A computational run on a minibinder for MoaB

The target is the molybdenum cofactor biosynthesis protein MoaB from Candidatus Verstraetearchaeota.

Target sequence: MFSTSTREGAAIHAADHHKDLPKNLRFMVIVTSDTIVAAKEKGEPCQDISGDVAISLIASHGFKVSKRIYLPNRLDAILKETKSGTASGSNDVVIIIGGTGLSRRDVSVEAVSPLFEKHIPGFGEIFRHLSYGAVGTSAIASRATAGVLNGTLVFILPGSPEAVKMALEQIVIPEAPHLIKMVRG

Starting binder, 67 residues: VFLEINVPNPEEDEEIREAAERQFARHKDEGNYDSARVVREDGRYYLRFFDANGRVVRQVPLENVRR

The structures and the binding effects described here were all computed from structure-based predictions; none of them was measured.

The first variant carried one mutation, N9D, in the loop between the binder's first strand and first helix. In the parent, meaning the best design so far and here the starting binder, N9 had no steady contact with the target. With N9D introduced, binding was predicted to stay about the same. The new D9 formed a salt bridge with target R74, and small contacts appeared elsewhere: F2 reached target V65, and the backbone of P10 hydrogen-bonded to target K80. The opposite charges explain the new bridge, but it seems to have added little overall. The parent was kept.

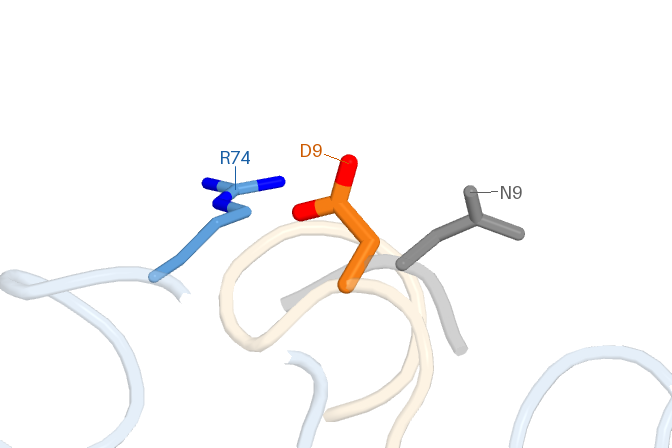
The N9D mutation, with the old side chain in gray, the new one in orange and target R74 in blue. Each close-up shows one of several predicted models, with close polar atoms joined by dashes; the text goes by what most predictions agree on, which may be fewer bonds.

The next variant combined N6A, on strand 1, with R44E, on strand 3. The side chain of N6 hydrogen-bonded to the backbone of target V37 and lay against V37 and K40, while R44 had no steady target contact. Computed against the parent, the pair came out negative for binding. The model could not place this variant with confidence, so it offers no new contacts to read. A likely reason is that alanine has no polar group to replace the asparagine's hydrogen bond, though R44E was not tested separately. The parent stayed as it was.

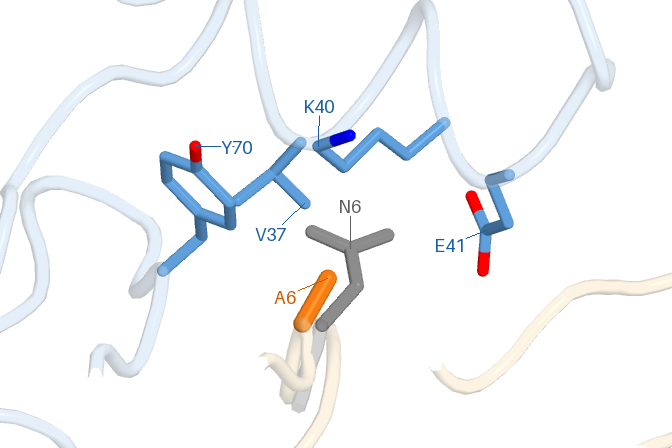
The N6A mutation, shown with target V37, K40, E41 and Y70.

Then came L3D and V7I, both on strand 1. L3 paired through its backbone with target S66 and R68, and its side chain rested on K67. V7 paired through its backbone with Y70 and touched L71. So, the L3D and V7I variant versus the parent: it was predicted to bind far more weakly. No reliable placement came out of the modelling. Swapping a greasy leucine for a charged aspartate is the more drastic change of the two and may be the main cause, but the pair does not prove it. Neither mutation was carried forward.

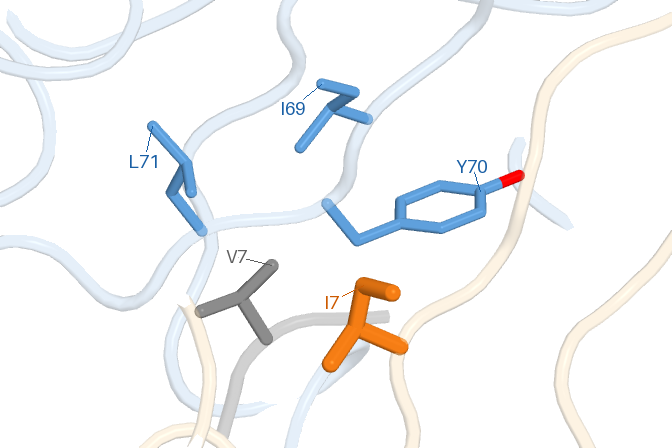
The V7I mutation, laid onto the parent's pose, with target I69, Y70 and L71.

Another variant joined F2M, at the start of strand 1, to E14S, on helix 1. F2 sat against target S66, and E14 made a salt bridge with target K80. Once both mutations were adopted, the binder was predicted to hold the target far more loosely. Its pose was too uncertain to interpret. Serine carries no charge to pair with K80, and methionine lacks the aromatic ring of phenylalanine; either loss could have contributed. The parent was unchanged.

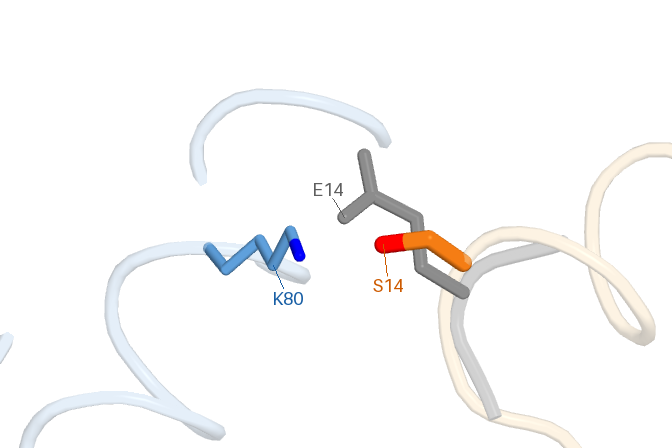
The E14S mutation, laid onto the parent's pose, with target K80.

E11D and E21Q were tried together on helix 1. E11 bridged to target R74, with the like charge of target D76 close by, and E21 bridged to target K67. This variant probably binds much less strongly, according to the predictions. Again there was no dependable pose. Glutamine is neutral and cannot keep the salt bridge to K67, while aspartate keeps its charge on a shorter side chain, so the loss at position 21 is the easier one to rationalize. The parent remained in place.

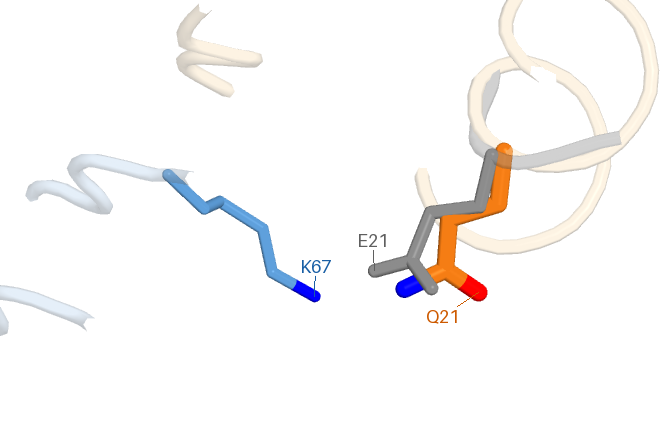
The E21Q mutation, laid onto the parent's pose, with target K67.

The following variant paired V7I, at the end of strand 1, with P8A, in the loop just after it. V7 made backbone hydrogen bonds with target Y70 and touched L71, and P8 lay against target E41. With the two mutations introduced, binding was predicted to improve. I7 kept the pairing with Y70 and the contact with L71, and also reached target I69 and E81. A8 still touched E41. Elsewhere, F2 reached V65, while binder D13 came near the like charge of E41. The larger isoleucine probably covers more of the greasy surface, though P8A may share the credit. Both mutations were carried forward, making this variant the new parent.

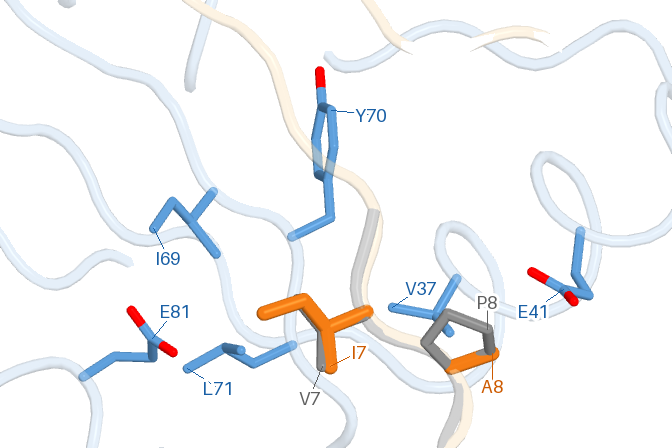
The V7I and P8A mutations, with target V37, E41, I69, Y70, L71 and E81.

On that parent, P10E and E21A were introduced into helix 1. P10 nestled against target P72, R74 and A77, and E21 held its salt bridge with target K67. Computed against the parent, this variant was strongly negative for binding. No trustworthy pose emerged. Alanine cannot pair with K67, and glutamate puts a charge where a compact, nonpolar proline had been; the two effects cannot be separated. The parent was retained.

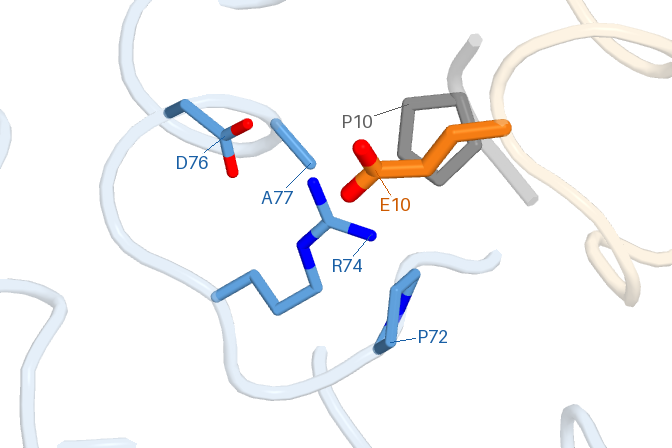
The P10E mutation, laid onto the parent's pose, with target P72, R74, D76 and A77.

E4Q, on strand 1, was next combined with E11R, on helix 1. E4 made salt bridges with target K40 and R68 and lay against Y70, while E11 bridged to target R74. So, E4Q with E11R versus the parent: the variant was predicted to bind much more weakly. The model gave no clear view of the altered interface. Both mutations remove a negative charge that faced positive target residues, and E11R brings a positive charge towards R74, which would be expected to repel it. Neither was kept.

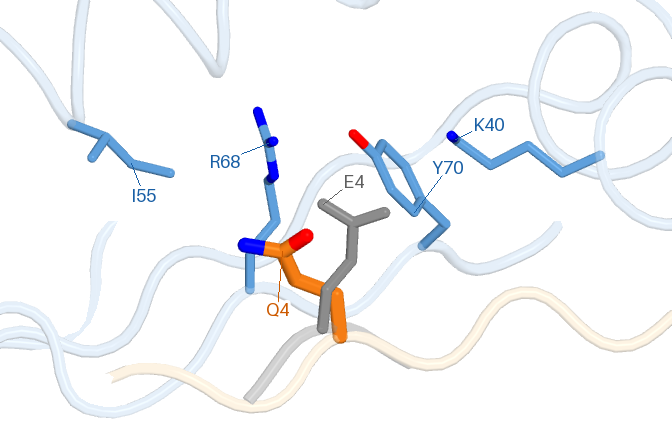
The E4Q mutation, laid onto the parent's pose, with target K40, I55, R68 and Y70.

Two tryptophans were then placed on helix 1, as E11W and E14W. The glutamates they replaced made salt bridges with target R74 and K80 respectively. Once the two mutations were adopted, the binder was expected to grip the target far more loosely. The predicted placement was again unreliable. Tryptophan is large and aromatic but uncharged, so it probably could not make up for two lost charge pairs. The parent stood.

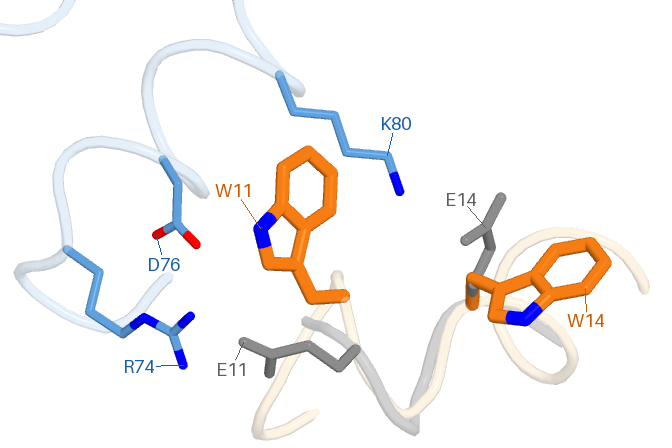
The E11W and E14W mutations, laid onto the parent's pose, with target R74, D76 and K80.

L3Q and N6R brought the work back to strand 1. L3 paired through its backbone with target S66 and R68. The side chain of N6 hydrogen-bonded to the backbone of V37 and lay against V37, K40 and Y70. The variant probably binds far less strongly, by prediction. Its new contacts could not be assigned. Arginine is much bulkier than asparagine and would bring a positive charge near target K40, while glutamine gives up leucine's greasy character; the pair leaves their shares unresolved. The parent was kept.

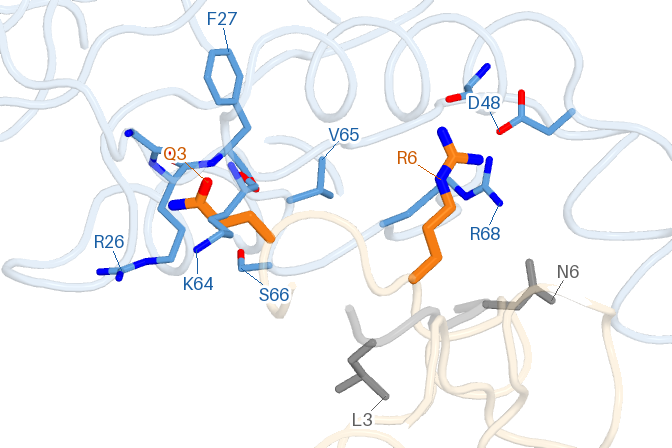
The L3Q and N6R mutations, laid onto the parent's pose, with target residues including K64, V65, S66 and R68.

F2Y, on strand 1, came with E12R, on helix 1. F2 lay against target I55, V65, S66 and R68, and E12 had no steady target contact. With these mutations introduced, binding was predicted to improve. Y2 kept all four of F2's contacts and added a hydrogen bond to R68, and R12 formed a salt bridge with target E41. In exchange, P10 lost its contact with R74, and E11 its bridge to the same residue. Tyrosine keeps the aromatic ring and adds a polar group, and arginine suits the negative E41, so both may have helped. This variant became the parent.

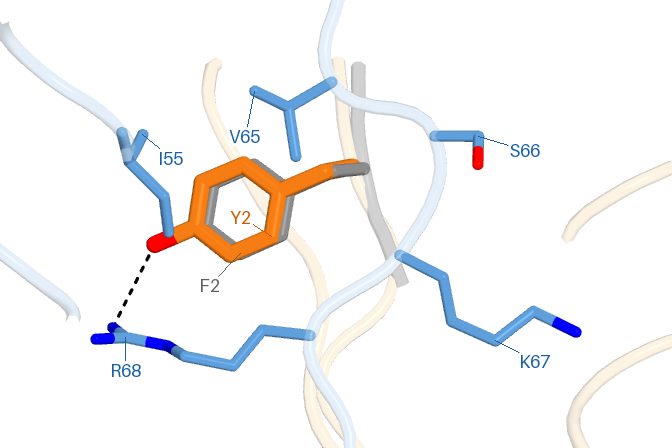
The F2Y mutation, with target I55, V65, S66, K67 and R68.

R17Q, on helix 1, was tried alone. R17 made a salt bridge with target E81 but also sat close to the like charge of target K67. Computed against the parent, the mutation was positive for binding. Q17 hydrogen-bonded to E81. N6 regained its contact with Y70, P10 its contact with R74, and E11 its salt bridge with R74. Since nothing else was changed, the predicted gain belongs to R17Q, and relief from the repulsion by K67 is a plausible reason. The mutation was carried forward.

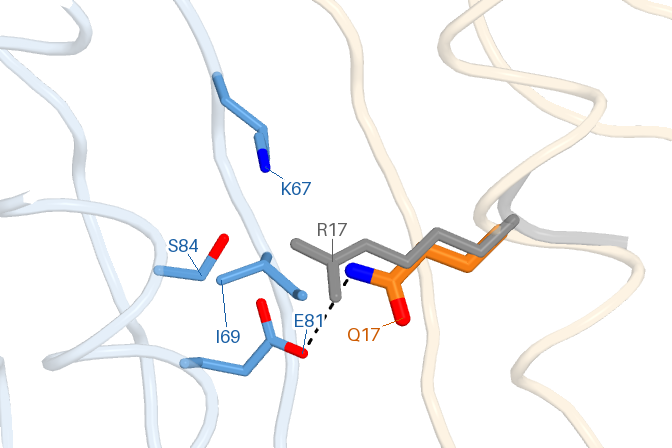
The R17Q mutation, with target K67, I69, E81 and S84.

The next variant held N6K, on strand 1, and N64G, in a loop near the end of the chain. N6 still hydrogen-bonded to the backbone of V37 and touched V37, K40 and Y70, while N64 met nothing on the target. So, N6K with N64G versus the parent: weaker binding was predicted. K6 kept the neighboring contacts and gained a salt bridge with target E41, but the hydrogen bond to V37 was gone, as were the contacts of P10 and E11 with R74. The new charge pair apparently did not repay those losses. G64 touched nothing, and the parent was unchanged.

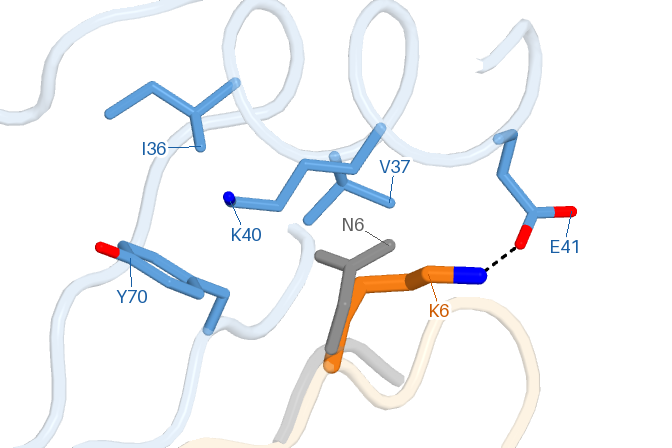
The N6K mutation, with target I36, V37, K40, E41 and Y70.

I7M and A8K were then combined at the end of strand 1 and in the loop beyond it. I7 paired through its backbone with Y70 and packed against I69 and L71, and A8 touched E41. Once the two were adopted, the binder was predicted to hold the target more loosely. M7 kept every one of those contacts, and K8 touched V37 as well as E41, so the contacts do not explain the loss. The parent remained I7 and A8.

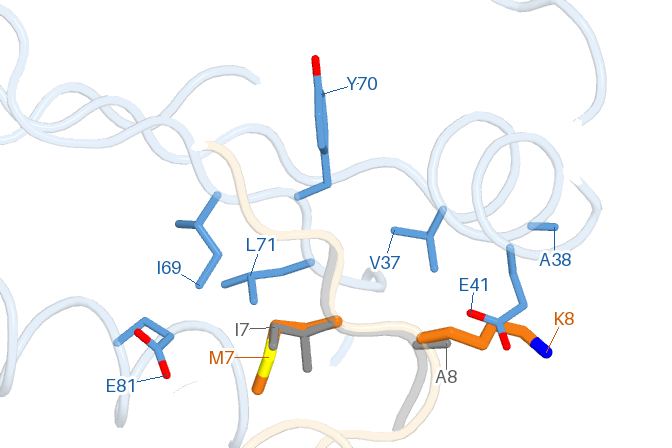
The I7M and A8K mutations, with target V37, A38, E41, I69, Y70, L71 and E81.

I16V, on helix 1, was paired with R40L, on strand 2. Neither I16 nor R40 had a steady contact with the target. The variant probably binds more strongly, according to the predictions. V16 and L40 did not touch the target either, so the contacts give no reason; an indirect effect through the binder's own fold is possible but unproven. Both mutations were kept.

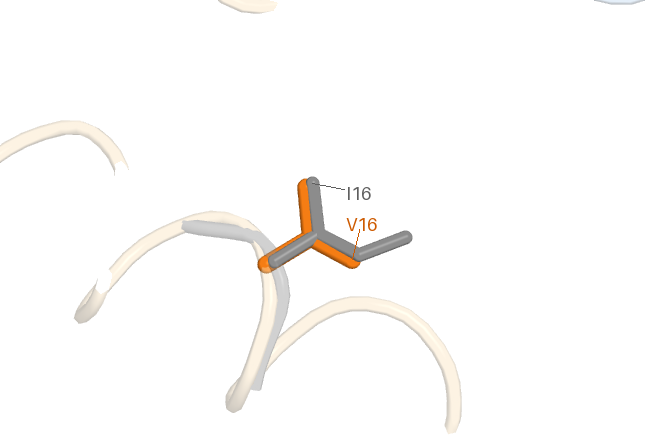
The I16V mutation, at a position with no target residue close enough to be drawn.

That variant was the best design of the run, and it was predicted to bind far better than the starting binder. It carries F2Y, V7I, P8A, E12R, I16V, R17Q and R40L, and its interface was modelled with confidence.

Final binder: VYLEINIANPERDEEVQEAAERQFARHKDEGNYDSARVVLEDGRYYLRFFDANGRVVRQVPLENVRR

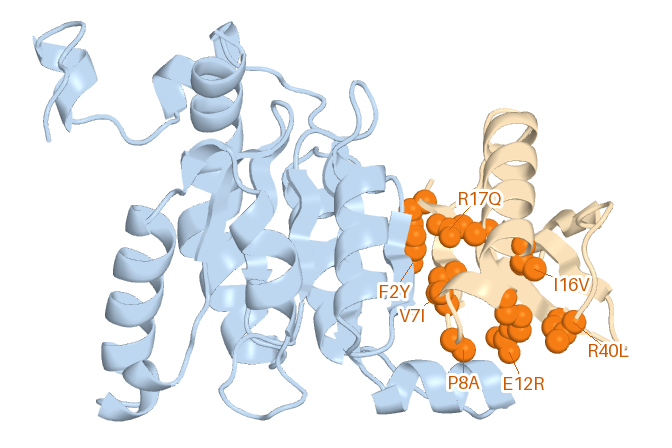
The whole final complex, with the target in pale blue, the binder in pale orange and the side chains that differ from the start as orange spheres.

For this target, the predictions favor a binder that lays strand 1 along target residues 66 to 70 and sets helix 1 beside it. At position 2 they favor an aromatic residue, with tyrosine in the best design. Position 3 seems to want leucine, since both variants with a polar or charged replacement fared far worse, although each carried a second mutation. Asparagine looks best at position 6: alanine, arginine and lysine all came in losing pairs, and the lysine lost the hydrogen bond to V37 even as it gained a salt bridge. Isoleucine at 7 and a small alanine at 8 did well together.

Charge matters along the rest of the interface. Glutamates at 4, 14 and 21 face target lysines, with R68 also near E4, and every variant that replaced one was predicted to be far worse, always alongside another mutation. E11 should probably stay too, although its bridge to R74 came and went and is absent from the final model. Proline at 10 fits a compact, nonpolar contact. Arginine at 12 can pair with E41, while at 17 neutral glutamine was favored over arginine, the clearest single result because it was tested alone.

The main things to avoid are losing negative charge opposite K40, K67, R68 and K80, and putting positive charge near K67. A new salt bridge is no guarantee of a gain: N9D made one and was predicted to change little.